A minibinder against a Rhizobium response regulator

A tyrosine stood out from one helix of the target, a response regulator from Rhizobium, offering both an aromatic face to pack against and a hydroxyl for hydrogen bonding. Beside it, a loop and a strand led to a second helix bearing aromatic residues, alanines and arginines. An 81-residue minibinder was modelled on this surface. All structures and binding effects described here were computed, and none was measured.

Target sequence: MSLEPMRILVIEDDPIDFSLVKKGFEGVDAPVELFHCPSANRVKEMLEARACKIVLLDLSLGRDTGMDVLRMIRADERFAALPVIVLSSSSNHRDVSEGYAAGANAYVEKPLTMELYRRFARAFCAFWVDVAVMT

Starting binder sequence: MPSRYERERRELLRLLEERGFDEAAEYVARFLAELREMGASDDALFWQAVMIHEYVTGKSTREELEVFFPPELVEVLERAR

The predicted pose of the binder on its target:
């Protein structure tokens, strides 16, 4: 039912990792538009300027820095309810718990291959793009 | 007033129980409670419950579910689908 693409802010400081995310979504036939945010200090500006509806936050930019970004987003009333999906190379219970306590809506292990990035993008669109429009 | 998470959780568990999948219902209830204890908000839990519900009603694939959920939960839900 949506006539507009889902605008997704991708917070990732490594341009190679952003390229993998982007290529993953290019293989999905879903109406999405990705905006690359390479640094924490531009997050709020870009969320507002692009009217992003979902955030994909890569903790690989430095886990403590990524958690600070998540807490910053949640502390701002404008973005307190914004869906944030966290990607991390860590799946241990302490790190997962910290992610949810900081306000993640989902905590996902970072893909290790291009095939897994494509699988991630398909699942992301199936659950978050279509479902978010319906709710 | 129940939150949208509480309503979705109730509907999801009712669906699983009506289909005779009591083991899956118990597992899902425990999974969501553990996520709450880890600090997940009502909004996070709502989306988790919605993703499970979409899978159970045939709107997504096992491969897609495996991206967001641990293998043990996926296996239980596969039997309920």
């Amino acid at each position: 039912m949506s006539l507009e693409p889902m605008r997704i802010l991708v917070i990732e400081d490594d341009p190679i990792d952003f390229s993998l995310v982007k290529k993953g979504f290019e293989g999905v036939d879903a109406p999405v538009e990705l905006f690359h945010c390479p640094s924490a200090n531009r997050v709020k500006e870009m969320l507002e300027a692009r009217a992003c509806k979902i955030v994909l936050l890569d903790l690989s930019l430095g886990r403590d820095t990524g958690m600070d970004v998540l807490r910053m987003i949640r502390a701002d009333e404008r973005f307190a309810a914004l869906p944030v999906i966290v990607l991390s190379s860590s799946s241990n219970h302490r790190d997962v718990s910290e992610g949810y306590a900081a306000g993640a809506n989902a905590y996902v292990e970072k893909p290790l291959t291009m095939e897994l990035y494509r699988r991630f993008a398909r699942a992301f669109c199936a659950f978050w793009v279509d479902v978010a429009v319906m709710t | 007033m129940p939150s949208r998470y509480e309503r979705e959780r109730r509907e999801l568990l009712r669906l699983l129980e009506e289909r005779g999948f009591d083991e899956a219902a118990e597992y899902v209830a425990r999974f969501l409670a553990e996520l709450r204890e880890m600090g997940a908000s009502d909004d996070a839990l709502f989306w988790q419950a919605v993703m499970i519900h979409e899978y159970v009603t045939g709107k997504s694939t096992r491969e897609e579910l495996e991206v967001f959920f641990p293998p043990e939960l996926v296996e239980v839900l596969e039997r309920a689908r």

At the outset, binder L35, A40 and A44 surrounded that tyrosine, Y100, while binder M38 lay against target H93, V96 and S97. The binder's third helix ran from target N105 across F127, W128 and V131. Its fourth helix set V67 and F68 around target A123 and paired E63 with target R119. Each step made one or two swaps in the parent sequence, meaning the best binder so far, and was compared with it.

Step 1 combined F46Y and E64V. Binder F46, in the third helix, had no steady target contact, while E64, in the fourth, touched target A123 and F127. Modelled against the target, the variant showed a gain in affinity and became the parent sequence. V64 kept only the contact with A123. Binder V50 moved from target V131 to F127, which binder S60 and F68 no longer touched. Valine may have suited this nonpolar patch better than a carboxylate, although the swaps were not tested separately.

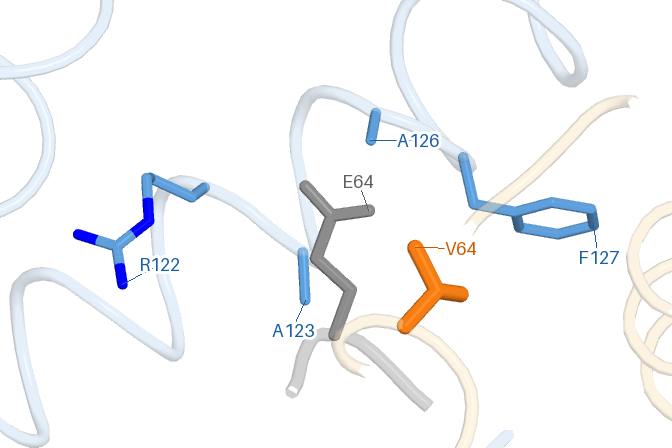
E64V beside target R122, A123, A126 and F127, with the old side chain gray, the new one orange and target residues blue. Only one of the repeated predictions is pictured each time, with dashes for its possible hydrogen bonds; only those that persist from model to model count as bonds in the text.

Step 2 paired L35M with F68Y. Binder L35, in the second helix, rested on target Y100, and F68 sat among target A106, V108, F120, A123, F124 and W128. In silico, affinity declined sharply relative to the parent sequence. The variant could not be placed on the target with confidence. Burying a hydroxyl in a nonpolar pocket was a plausible cost, though the methionine may have contributed.

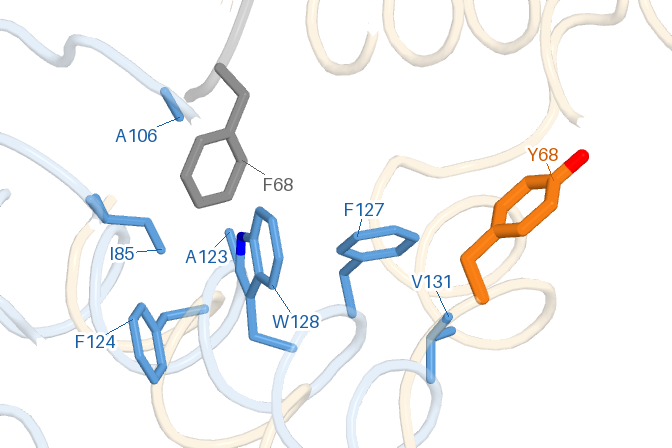
F68Y laid onto the parent's pose, among target A106, A123, F124 and W128.

Step 3 introduced L35F and V50L, at binder residues touching target Y100 and F127, respectively. With both present, the binder's hold was predicted to loosen. Each new side chain kept its partner, but binder Q48 lost its hydrogen bond to the backbone of target N105. The added bulk may have nudged the third helix out of position.

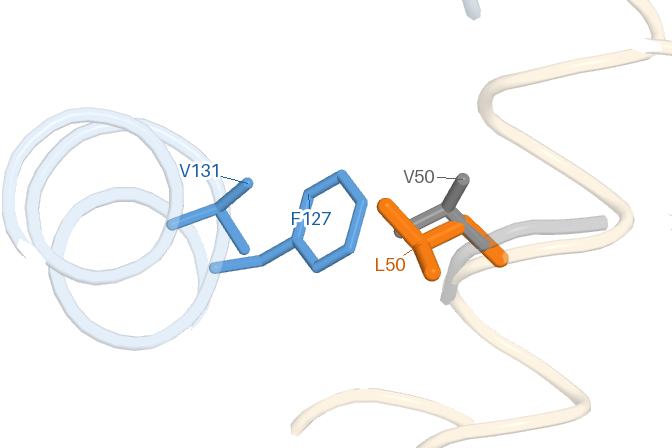
V50L beside target F127 and V131.

Step 4 made the swaps A44W and E54W in the third helix, where the parent's A44 touched target N105 and its E54 touched target F127. The pair was computed to be strongly affinity-reducing. No reliable pose emerged, so crowding of the target's loop by a tryptophan in place of alanine remained only a possible explanation.

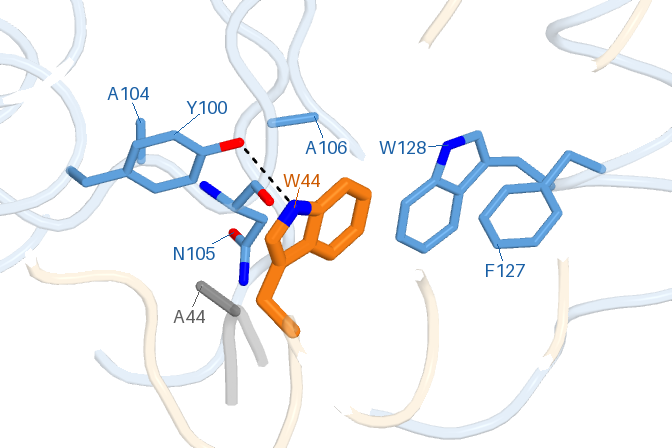
A44W with target Y100, A104, N105 and A106.

Step 5 brought together L35Y and E54G, replacing the binder leucine on target Y100 and the glutamate on target F127. The predicted effect on binding was highly unfavorable, and the binder's placement became uncertain. Glycine tends to destabilize helices, and tyrosine may have fitted poorly in the leucine's space; either could have been responsible.

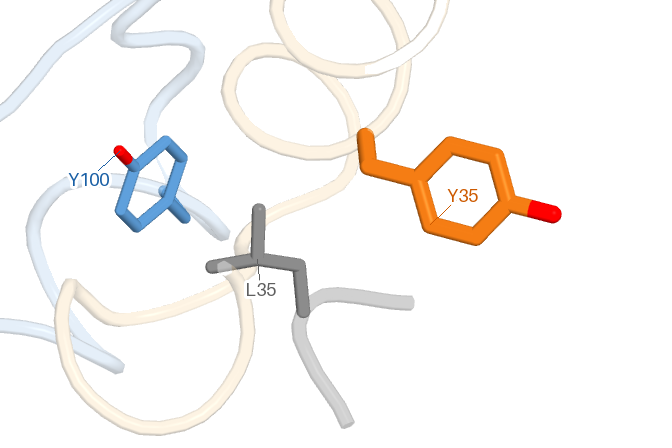
L35Y laid onto the parent's pose, next to target Y100.

Step 6 combined R4G and V67F. Binder R4, in the first helix, only grazed target T135, whereas V67 lay against target R119, F120 and A123. When modelled, the variant showed a large loss in affinity. F67 touched the same residues and G4 made no steady contact, so the contacts did not explain the loss. An oversized ring or a glycine-weakened helix was possible.

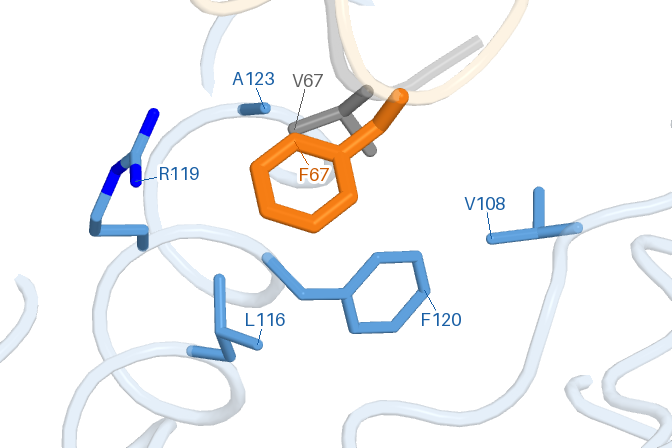
V67F with target V108, L116, R119, F120 and A123.

Step 7 was the single swap K59R, at a binder loop residue with no lasting target contact. Computed affinity was on par with that of the parent sequence, which was retained. The arginine found no partner either, as might be expected of a conservative swap outside the interface. Contacts between binder W47 and target V131, and between binder E54 and target F127, disappeared without evident cost.

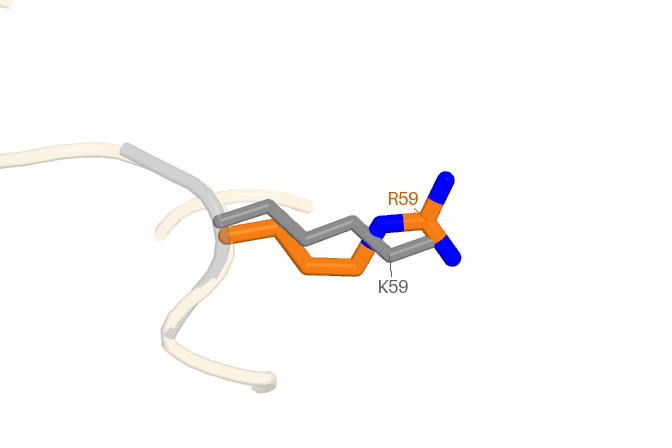
K59R, with no target residue near enough to be drawn.

Step 8 tested A44H alone, replacing the binder methyl group that lay against target N105. With histidine there, the hold on the target was expected to loosen greatly. H44 touched target G103 and N105 and even formed a hydrogen bond to the G103 backbone. The new bond apparently did not repay the cost of fitting a larger, more polar group against the loop.

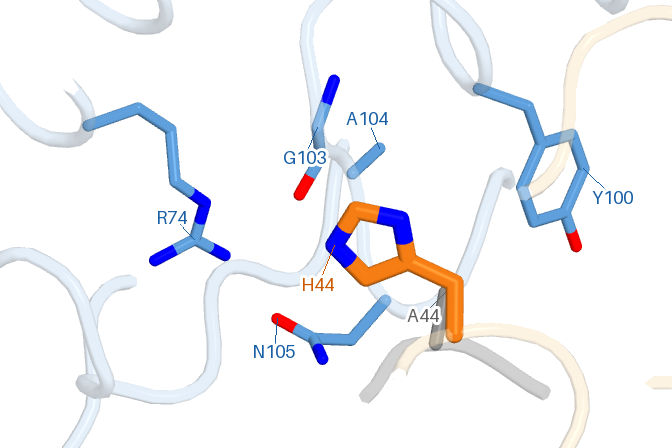
A44H with target Y100, G103, A104 and N105.

Step 9 joined R4K to M51D. Binder R4 brushed target T135, and M51, in the third helix, lay across target F127 and W128. Computation marked the pair as strongly affinity-reducing and yielded no dependable pose. The aspartate was the likelier cause, since it put a short, charged group where a flexible nonpolar chain had covered aromatic rings.

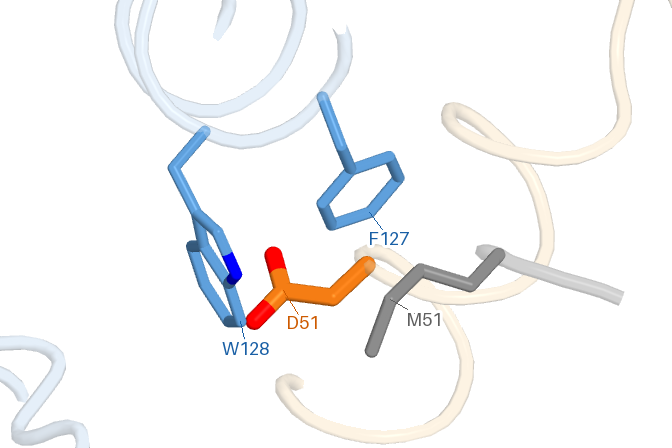
M51D laid onto the parent's pose, beside target F127 and W128.

Step 10 paired D43K with F68A. Binder D43, in the third helix, made only glancing contact with target A80, A81 and N105, while F68 filled the pocket between the target's strand and aromatic helix. The modelled effect on binding was very unfavorable, with no convincing bound arrangement. Alanine probably left the pocket empty, although the charge reversal could also have mattered.

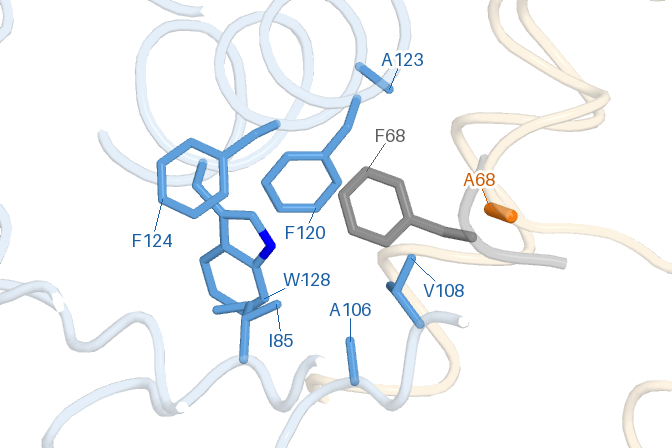
F68A among target A106, V108, F120, A123, F124 and W128.

Step 11 introduced M51R and E63K. Binder M51 covered target F127 and W128, and E63 formed salt bridges with target R119 and R122. Assessed against the target, the variant showed a large predicted loss in affinity and could not be positioned reliably. Both swaps were suspect, as one brought a charge to the aromatic patch and the other set lysine opposite arginines.

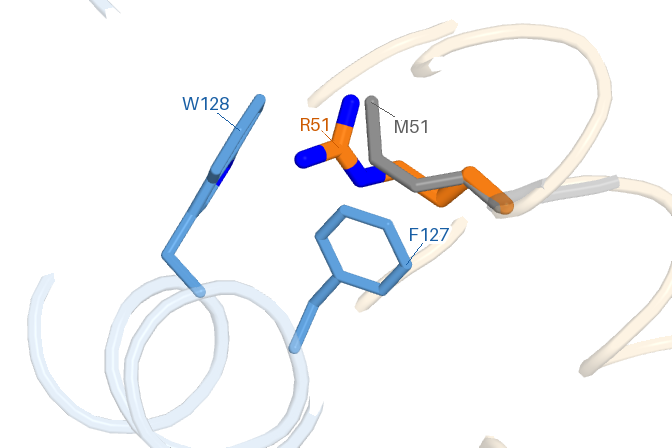
M51R laid onto the parent's pose, beside target F127 and W128.

Step 12 combined A40S and A44I. Binder A40, in the loop before the third helix, touched target Y100, and A44 touched target N105. In silico, affinity fell far below that of the parent sequence, and no trustworthy pose was found. The alanines may have allowed a close approach that a hydroxyl or a branched chain disturbed.

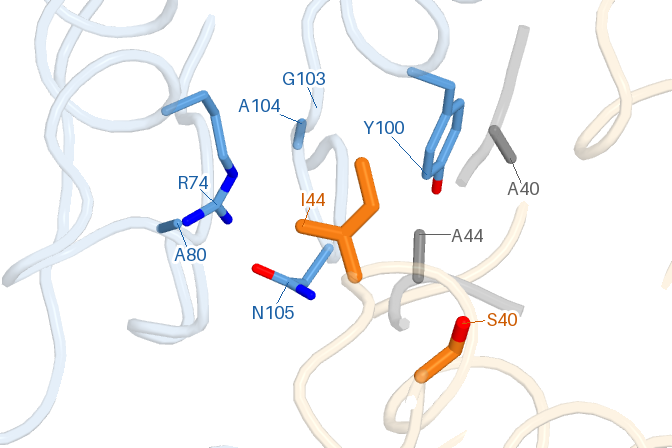
A44I and A40S with target Y100, G103, A104 and N105.

Step 13 made the single swap S60L in the loop before the binder's fourth helix, where the serine had no steady target contact. With leucine present, the binder's hold was predicted to tighten, and the variant became the parent sequence. L60 reached target A126, while binder E54 lost contact with target F127. The gain probably came from covering more nonpolar surface at the edge of the site.

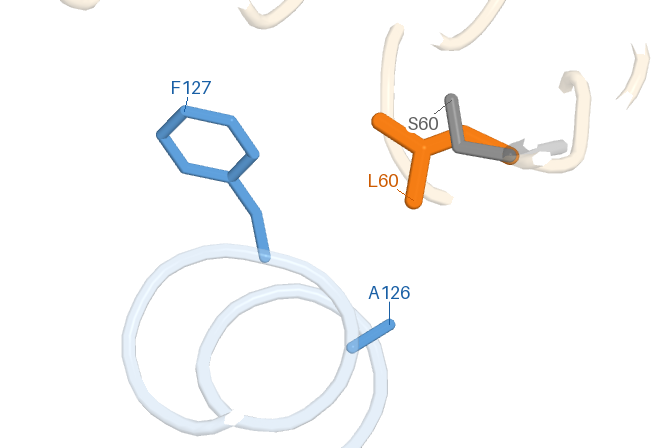
S60L beside target A126 and F127.

Step 14 paired A40S with E63D, altering the binder alanine on target Y100 and the glutamate that bridged target R119 and R122. The combination was predicted to be strongly affinity-reducing. Neither new residue held a steady contact. Binder M38 also lost its packing against target V96 and its backbone hydrogen bond to S97, although binder L60 gained target F127. Aspartate may have been too short to reach the arginines, and serine too polar for the tyrosine ring.

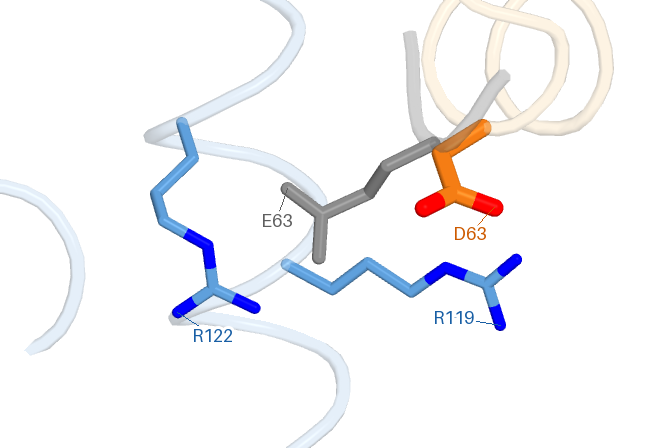
E63D with target R119 and R122.

Step 15 introduced A44S and V67Y, where binder A44 met target N105 and V67 met target F120 and A123. The computed effect on binding was markedly unfavorable. S44 made a backbone hydrogen bond to N105, and Y67 kept the valine's partners. Binder D43, W47 and L60 gained contacts with target A81, P83 and F127, respectively, but binder M38 left target H93 and E63 lost its salt bridge to target R122. These scattered changes suggested that the binder had shifted, perhaps to accommodate the ring.

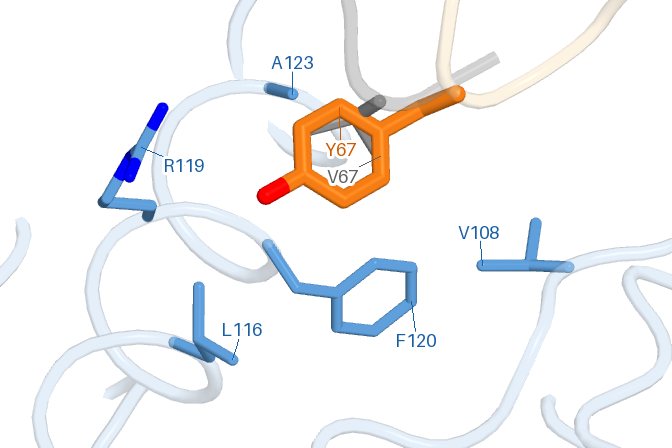
V67Y with target V108, L116, R119, F120 and A123.

Step 16 placed E63P and F68N in the fourth helix. Binder E63 had paired with target R119 and R122, and F68 had nestled among target V108, A123, F124 and W128. The variant showed a large loss in modelled affinity. P63 merely grazed target A123, and N68 scarcely reached target A106 and V108. Losing both the salt bridges and the pocket packing was the likely reason, and proline may also have distorted the helix.

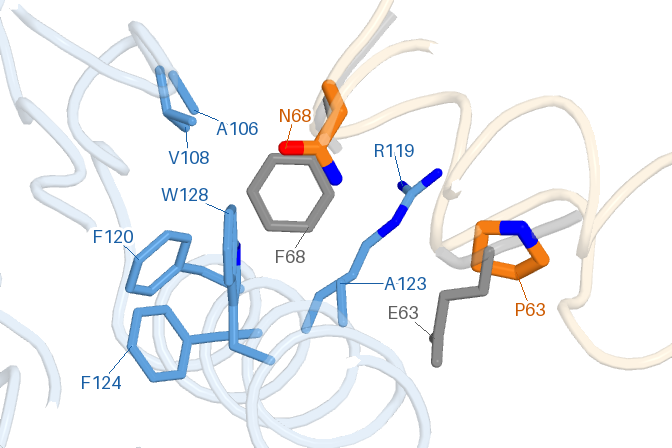
F68N and E63P with target A106, V108, R119, A123 and F124.

Step 17 changed neighbors in the third helix, W47N and Q48H. Binder W47 lay against target F127, W128 and T135, and Q48 hydrogen-bonded to the backbone of target N105. In silico, affinity improved over the parent sequence, and both swaps were carried forward. N47 still touched F127 and W128 and formed its own hydrogen bond to N105. H48 packed against target Y100 and A106 and hydrogen-bonded to Y100, which binder A44 also touched again. The pair seemed to match the target's polar groups better, though neither swap could be credited alone.

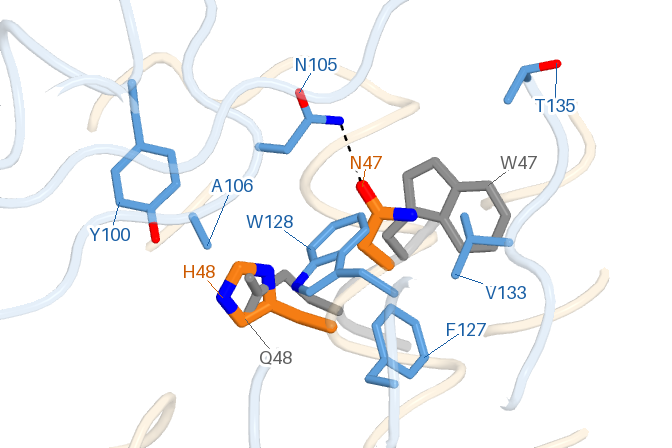
W47N and Q48H with target Y100, N105, A106, F127 and W128.

Step 18 combined L35M and A44N. Both binder residues had rested on target Y100, with A44 also touching target N105. With these swaps, the hold was predicted to loosen greatly. M35 stayed on Y100, but N44 left it and hydrogen-bonded to N105, while binder N47 lost its bond to that residue. Binder A40 and M38 lost target Y100 and H93, respectively. The larger N44 may have displaced its neighbors, although a cost from methionine could not be excluded.

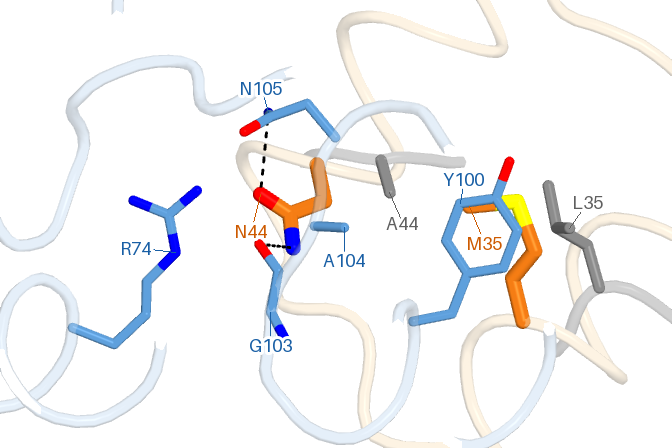
A44N and L35M with target Y100, G103, A104 and N105.

The best design was the one from step 17, carrying F46Y, W47N, Q48H, S60L and E64V. Its predicted binding was far better than that of the starting binder, and its interface was modelled with confidence.

Final binder sequence: MPSRYERERRELLRLLEERGFDEAAEYVARFLAELREMGASDDALYNHAVMIHEYVTGKLTREVLEVFFPPELVEVLERAR

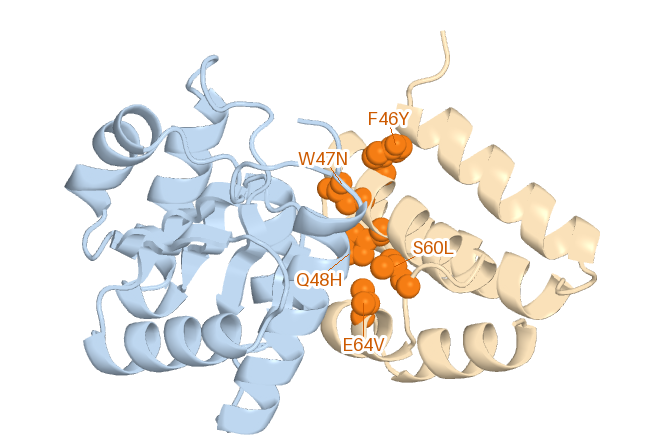
The whole final complex, with the target pale blue, the binder pale orange and side chains that differ from the start as orange spheres.

Around target Y100 and N105, the predictions favored close packing joined to well-placed hydrogen bonds: leucine at binder position 35, alanines at 40 and 44, and the N47 and H48 pair, with M38 lying along the tyrosine's helix. Every variant that replaced A44 fared much worse, even when it gained a hydrogen bond, although only histidine was tested alone.

Along the target's aromatic helix, they favored nonpolar side chains of fitting size: binder V50 and M51 on target F127, L60 on A126, V64 and V67 around A123, and F68 in the pocket lined by A106, V108 and F124. Glutamates suited the basic edge, where binder E63 finally paired with target R122 and binder E66 with target R119. Judged mostly from paired swaps, the changes to avoid in the binder were aromatic rings at 35 or 67, serine at 40, a charge at 51, a shortened or reversed charge at 63, and a smaller or more polar residue at 68.